The target is a putative nucleotidyltransferase from Gammaproteobacteria.

Target sequence: MSPDVTKHPDIEKISELLAGFPHIRLAALFGSMARGAARPDSDIDVAVQADKELSADERIAITEAIALAFNRPVDLVDLRTVGQPLLDQIVSTAVQVIGTRHQWGDLIYRNIMENEDFVPYQKRILEGRRKAWMSNS

Starting minibinder sequence: PLSKAKMAEISAEMGELIKDSPEAQSMLAIVYNFVMSSDDPDDSEIFTWQIRAIAKPSGGLEDEAERLLQ

Predicted starting complex, target first:
């Protein structure tokens, strides 16, 4: 039996809340909620992409809006600046809440292209490389 | 535009071409699950450029990918 991440009761609530930030074009939930392992007090892990890198004030405003609405800690990731391996974790496991399929497809494409430097390294080992490191974009 | 059946065929053939690269296999799985999860008409185009992206870093499989995508 797999957790059913599409049953997040909060997806529509997050989507409506983020609509108040019209420059956000793409958003997703990841982390424990995406894995179906969320507890009532789990952090809300949210990734967003806007037209530009989020300013500090924008990060605060978005984080506070979500935290107030859900009464839980929020971990906000800006997809414009996120590097590996977090980008790969998001693409692999997140539930999209805002944006078009074309925009999500572009994020998958970027994930592939940002792993261009994994390009046939000797000894390509799947498990550590994705989570390794110090990932750089 | 590619049908779901054709995208599944291309994915299987790409899987054989990249079977020695766990990284490429993982990316192919992500692409496959994405396009199979809905009936969006844009999925054919999205699949096409995602397959091309996988082929490039996987040892120069661009010609094979183009053949499959025809």
């Amino acid at each position: 039996m797999s957790p059913d991440v599409t049953k997040h009761p909060d997806i529509e609530k997050i989507s409506e809340l983020l609509a108040g930030f019209p420059h956000i074009r793409l958003a997703a939930l990841f982390g424990s909620m995406a894995r179906g392992a969320a507890r009532p007090d789990s952090d809300i892990d949210v990734a967003v992409q806007a037209d530009k890198e989020l300013s500090a004030d924008e990060r605060i405003a978005i984080t506070e809006a979500i935290a107030l609405a859900f009464n839980r800690p929020v971990d906000l990731v800006d997809l414009r600046t996120v590097g590996q391996p977090l980008l790969d974790q998001i693409v692999s496991t997140a539930v999209q809440v805002i944006g078009t399929r074309h925009q999500w497809g572009d994020l998958i494409y970027r994930n592939i292209m940002e792993n261009e430097d994994f390009v046939p390294y000797q000894k390509r080992i799947l498990e550590g490389r994705r989570k390794a490191w110090m990932s750089n974009s | 535009p590619l049908s779901k059946a054709k995208m599944a065929e291309i994915s299987a053939e790409m899987g054989e071409l990249i079977k020695d690269s766990p990284e490429a296999q993982s990316m192919l799985a992500i692409v496959y699950n994405f396009v199979m999860s809905s009936d969006d008409p844009d999925d054919s185009e999205i699949f096409t450029w995602q397959i091309r992206a996988i082929a490039k870093p996987s040892g120069g499989l661009e010609d094979e990918a183009e053949r499959l995508l025809q």

All structures and binding outcomes here are predictions from modeled complexes, not measurements.

## Variant 1: position 57

The change is P to L at binder position 57, and the predicted verdict is strongly stabilizing for binding. The proline, in helix 3, has no consistent partner, whereas leucine rests against target I112, M113 and F118. Binder Q50 also picks up target I112. Leucine probably both covers a hydrophobic patch and suits the helix better. This variant becomes the reference, the design to beat.

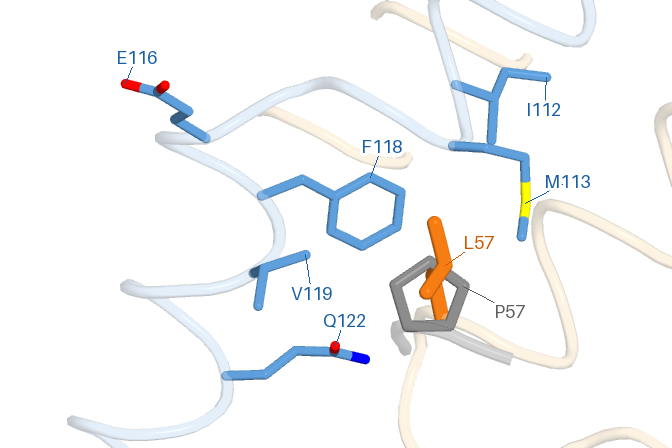
P to L at position 57 near target I112, M113 and F118, with the old side chain gray, the new one orange and target residues blue. Dashes in these pictures mark polar contacts in a single prediction; some don't hold up in repeat predictions, and the text doesn't count them.

## Variant 2: position 30

According to the structural model, I to F at position 30 decreases binding. Both side chains reach from helix 2 to target V91, S92 and I108, but binder S38 loses its hydrogen bond to target R101. The ring may be too bulky for this spot, so I30 stays.

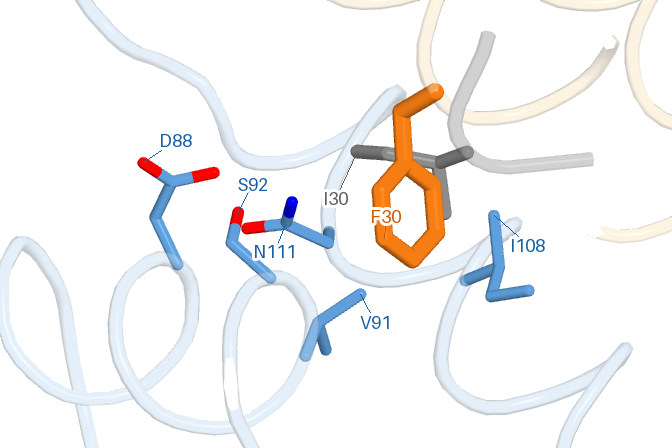
I to F at position 30, with target V91, S92 and I108.

## Variant 3: position 50

Here Q to M at position 50 sharply lowers predicted binding. Glutamine, in helix 3, hydrogen bonds to the target backbone at G105 and Y109. Methionine still touches target I108, Y109 and I112, but seems to give up those bonds without enough in return. The reference stands.

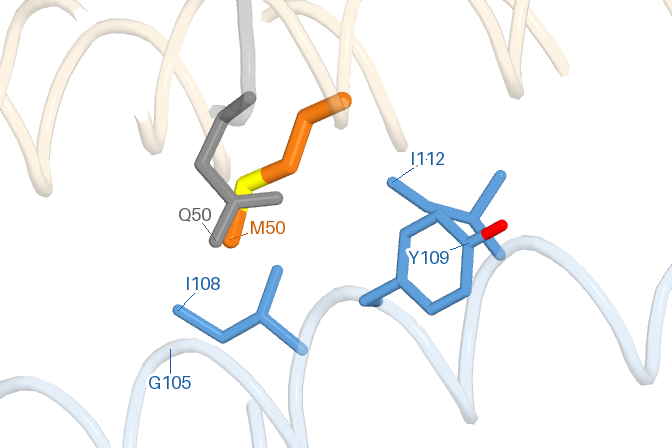
Q to M at position 50, with target G105, I108, Y109 and I112.

## Variant 4: position 27

For M to G at position 27, the computed verdict is destabilizing for binding. Methionine spans target N111, I112, N115 and F118, and glycine keeps none of that packing. It may also loosen helix 2. New contacts with target Y121 elsewhere evidently fail to compensate, and M27 is retained.

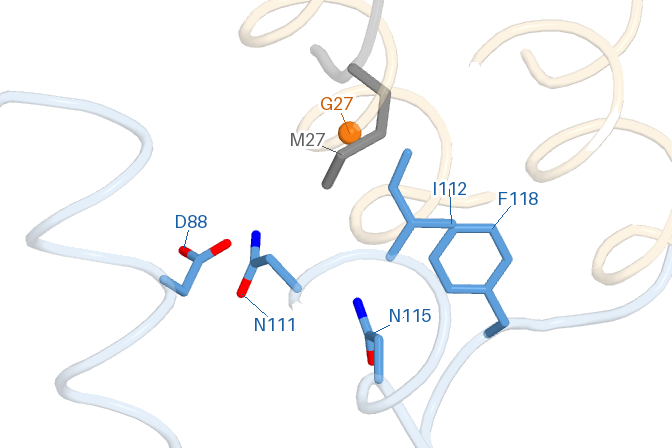
M to G at position 27, with target N111, I112, N115 and F118.

## Variant 5: position 49

In the model, W to R at position 49 leaves binding essentially unaffected. Tryptophan, in helix 3, lies over target H102, G105 and D106. Arginine instead forms a salt bridge with D106 and leans on target Y109. Either the trade is even or the site contributes little. The reference keeps W49.

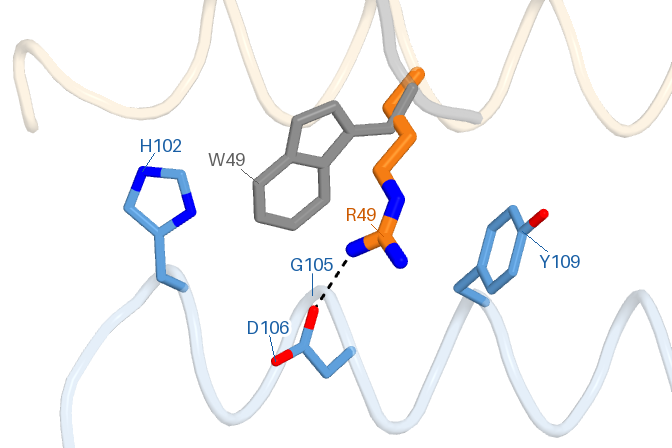
W to R at position 49, with target H102, G105, D106 and Y109.

## Variant 6: position 35

Here V to E at position 35 greatly lowers expected binding. Either residue only grazes target R101 from helix 2, so direct contacts don't explain the drop. The surroundings rearrange: binder D40 and I46 come off R101, while binder S37 and S38 gain contacts with it. Valine may support the binder's own fold, and it stays.

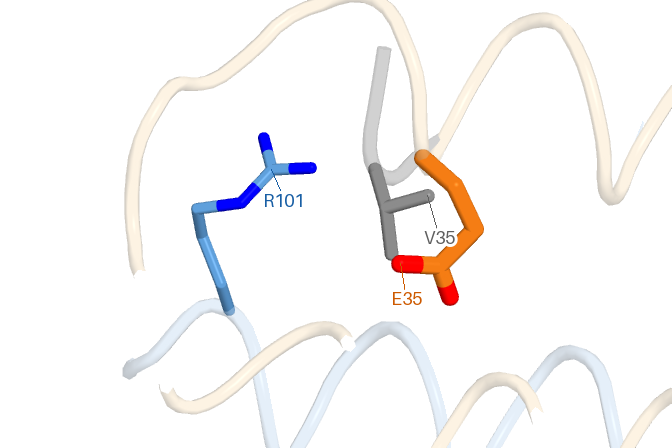
V to E at position 35, with target R101.

## Variant 7: position 50

The replacement is Q to L at position 50, and it is predicted to stabilize binding. Leucine gives up glutamine's hydrogen bonds to the target backbone and sits against target I108 and Y109. Since methionine is also hydrophobic yet fares badly, the likely advantage is leucine's compact, branched shape. This variant is the new reference.

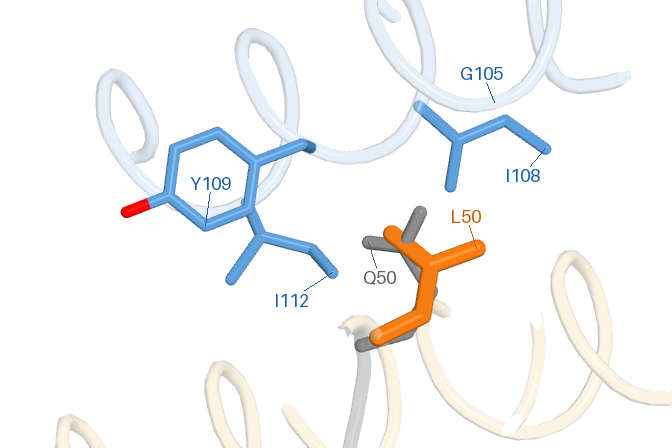
Q to L at position 50, with target G105, I108, Y109 and I112.

## Variant 8: position 53

According to the model, A to L at position 53 leaves binding about the same. Alanine in helix 3 already meets target Y109 and I112. Leucine adds target M113, but binder L57 loses touch with I112, so the two leucines may be competing for one patch. A53 remains.

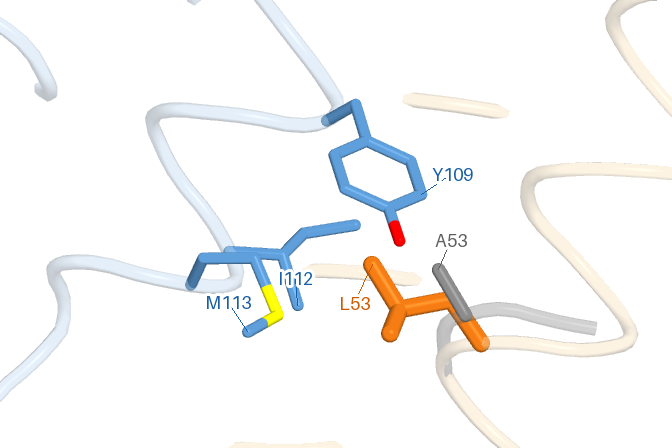
A to L at position 53, with target Y109, I112 and M113.

## Variant 9: position 26

Here S to H at position 26 raises predicted binding. Serine makes no lasting contact from helix 2, while histidine both touches and hydrogen bonds to target D88. Its longer reach toward that carboxylate plausibly explains the gain. Binder L17 also gains a backbone hydrogen bond to target R129, and binder M27 meets target N111. H26 joins L50 and L57 in the reference.

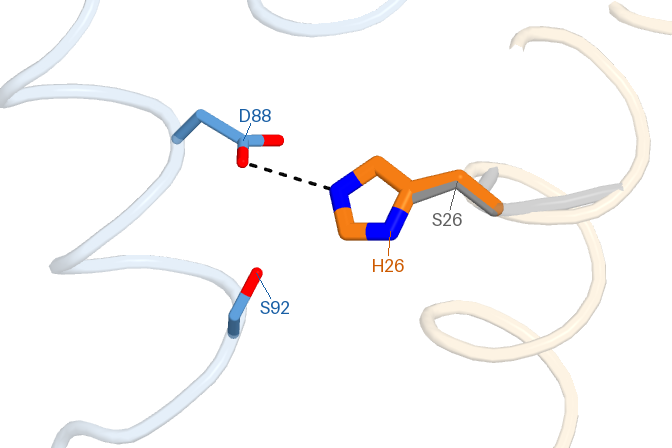
S to H at position 26, with target D88 and S92 and the old binder overlaid on the new pose.

## Variant 10: position 50

With L to D at position 50, the modeled verdict is destabilizing for binding. Aspartate touches target I112 but abandons leucine's partners, I108 and Y109, and binder W49 slips off target G105 and D106. A short, charged side chain probably pays to shed water against this hydrophobic surface. L50 is kept.

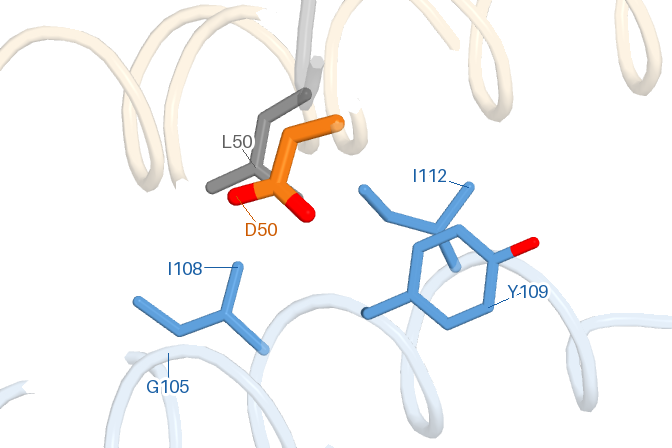
L to D at position 50, with target I108, Y109 and I112.

## Variant 11: position 59

The model has G to Y at position 59 leaving binding largely unchanged. This loop glycine only brushes target L126, and tyrosine makes similarly faint contact with target P120 and Y121. The ring apparently finds nowhere to settle, and it is not carried forward.

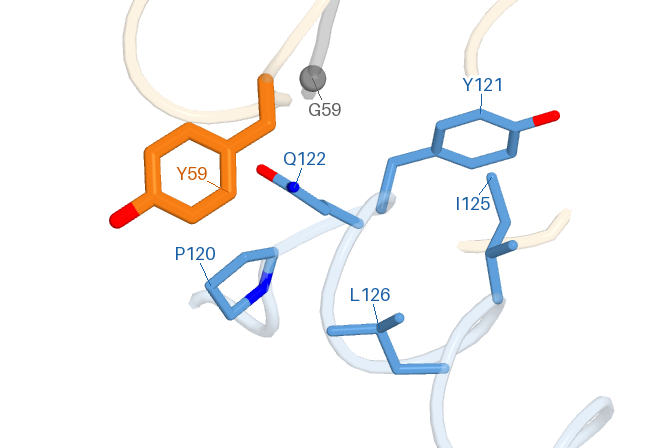
G to Y at position 59, with target P120, Y121 and L126.

## Variant 12: position 18

Here I to Q at position 18 keeps computed binding steady. Neither residue consistently reaches the target from helix 1. Neighboring binder L17 loses its backbone hydrogen bond to target R129, which suggests that bond is worth little. The reference is unchanged.

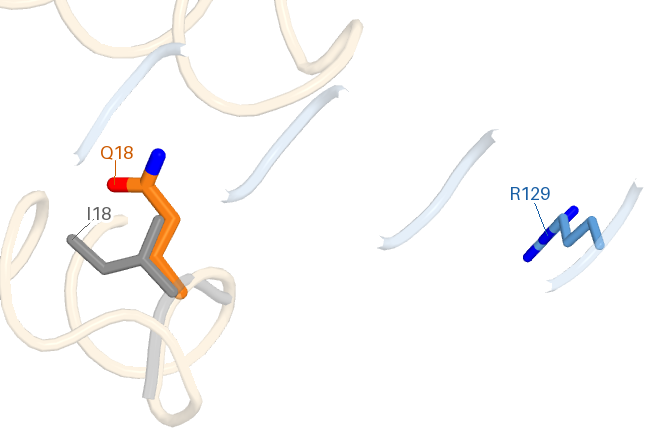
I to Q at position 18, with target R129.

## Variant 13: position 42

The change is D to N at position 42, and the prediction is neutral for binding. Acid and amide both rest against target H102 from helix 3, so this contact does not appear to need a negative charge. D42 stays.

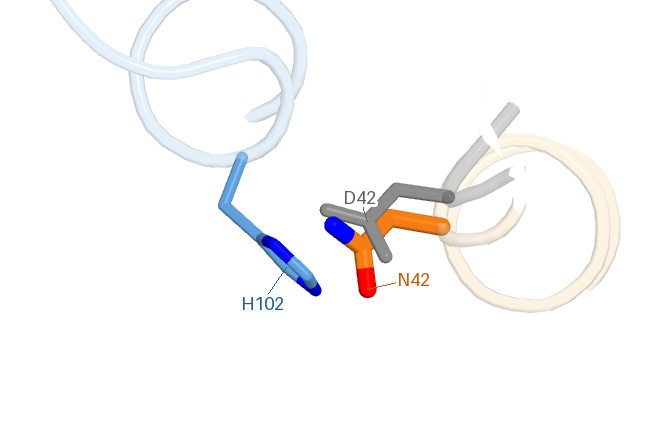
D to N at position 42, with target H102.

## Variant 14: position 43

According to the structural model, D to W at position 43 decreases binding severely. Aspartate in helix 3 forms a salt bridge with target R101, whereas tryptophan can only lie against it. The binder shifts, losing the backbone hydrogen bond from its F34 to R101 and the contact between its E23 and target F118. Lost charge and added bulk could both contribute. D43 is retained.

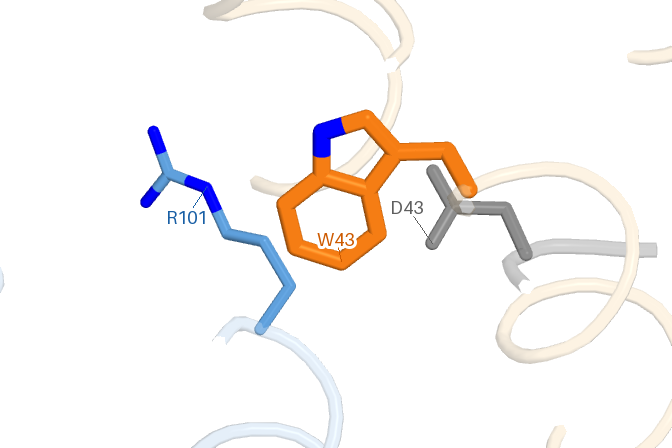
D to W at position 43, with target R101.

## Variant 15: position 54

Here I to L at position 54 holds predicted binding level. This helix 3 side chain switches from target I112 to F118, apparently exchanging one hydrophobic contact for another of similar value. The reference keeps I54.

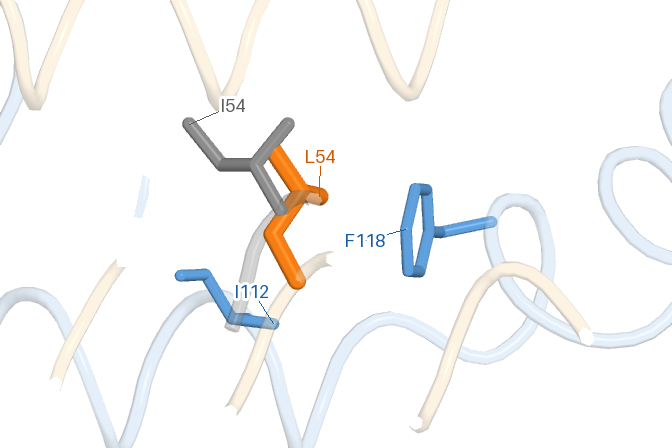
I to L at position 54, with target I112 and F118.

## Variant 16: position 34

For F to V at position 34, the predicted verdict is destabilizing for binding. Phenylalanine in helix 2 nestles against target R101, W104 and I108. Valine keeps W104, I108 and the backbone hydrogen bond to R101, but seems too short to pack along the arginine. Binder S38 also loses its hydrogen bond to R101. F34 stays.

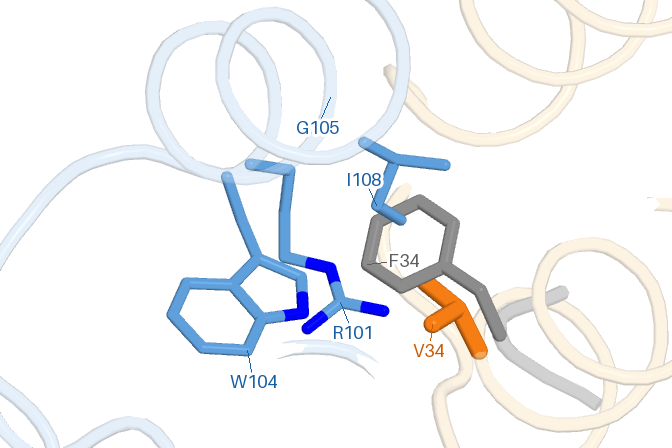
F to V at position 34, with target R101, W104 and I108.

## Variant 17: position 20

In the modeled complex, D to Y at position 20 has little effect on binding. The loop aspartate makes a backbone hydrogen bond to target Y121, while tyrosine finds no regular partner. That bond looks dispensable, but the replacement offers no gain and is set aside.

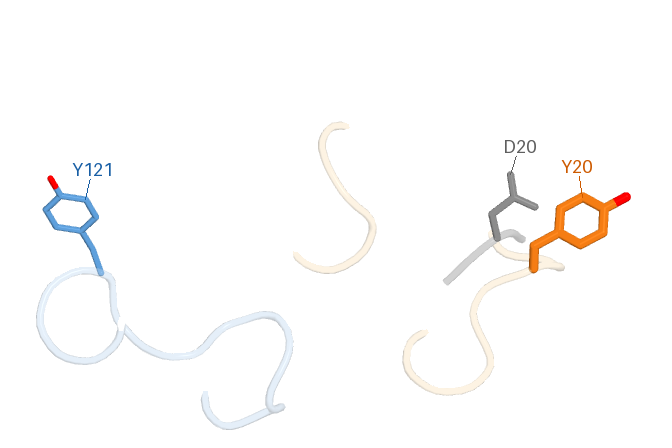
D to Y at position 20, with target Y121.

## Variant 18: position 49

Here W to S at position 49 keeps expected binding steady. Tryptophan covers target G105, D106 and Y109 in the current reference, and serine holds none of them. Together with the arginine result, this suggests the position contributes little despite its broad contact. W49 remains.

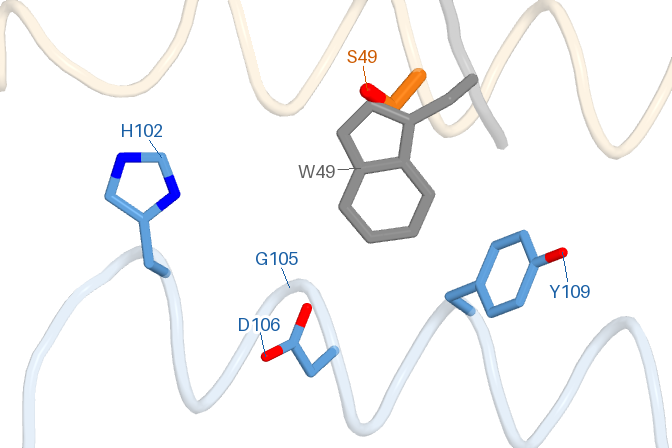
W to S at position 49, with target G105, D106 and Y109.

## Variant 19: position 34

The replacement is F to R at position 34, and the computed verdict is strongly destabilizing for binding. Arginine keeps the contacts with target R101, W104 and I108 and even adds a hydrogen bond to target Q96. However, it puts a positive charge beside R101, and repulsion in this partly hydrophobic site probably outweighs the new bond. The reference stands.

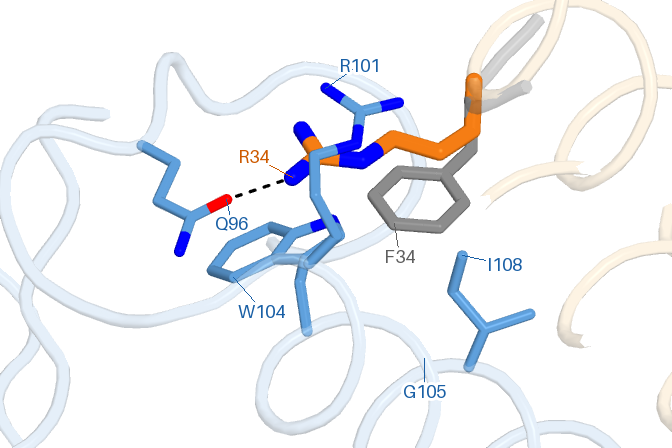
F to R at position 34, with target Q96, R101, W104 and I108.

## What the target wants

The best design is variant 9, which combines S to H at position 26, Q to L at position 50 and P to L at position 57. Its predicted binding is far better than the starting design's, and its interface is modeled with confidence.

Final sequence: PLSKAKMAEISAEMGELIKDSPEAQHMLAIVYNFVMSSDDPDDSEIFTWLIRAIAKLSGGLEDEAERLLQ

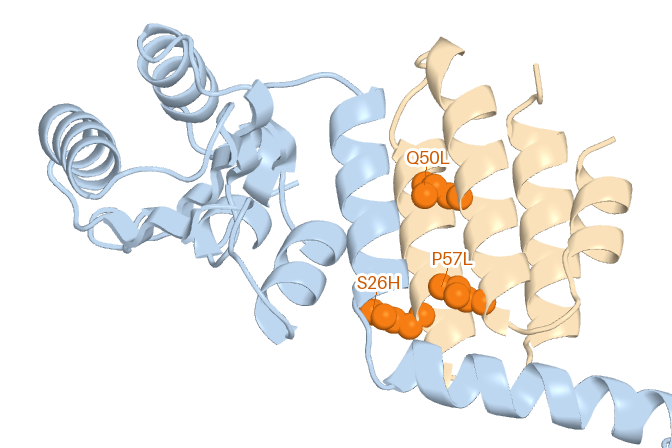
The final complex, with the target pale blue, the binder pale orange and side chains that differ from the start as orange spheres.

The predictions favor well-fitted hydrophobic side chains on binder helices 2 and 3, facing target I108, Y109, I112, M113 and F118. That means leucine at 57 and 50, methionine at 27 and isoleucine at 30. Around target R101, they favor phenylalanine at binder position 34 and a salt-bridging aspartate at 43, with valine kept at 35. Histidine at 26 adds a polar partner for target D88. Binder positions 18, 20, 42, 49, 53, 54 and 59 tolerate the replacements tried, without benefit.

On the binder, the predictions argue against proline at 57, glycine at 27, aromatic bulk at 30 or 43, a small or positive residue at 34, and an acid at 35 or 50. Hydrophobicity alone is not enough either: at position 50, they favor leucine and strongly disfavor methionine.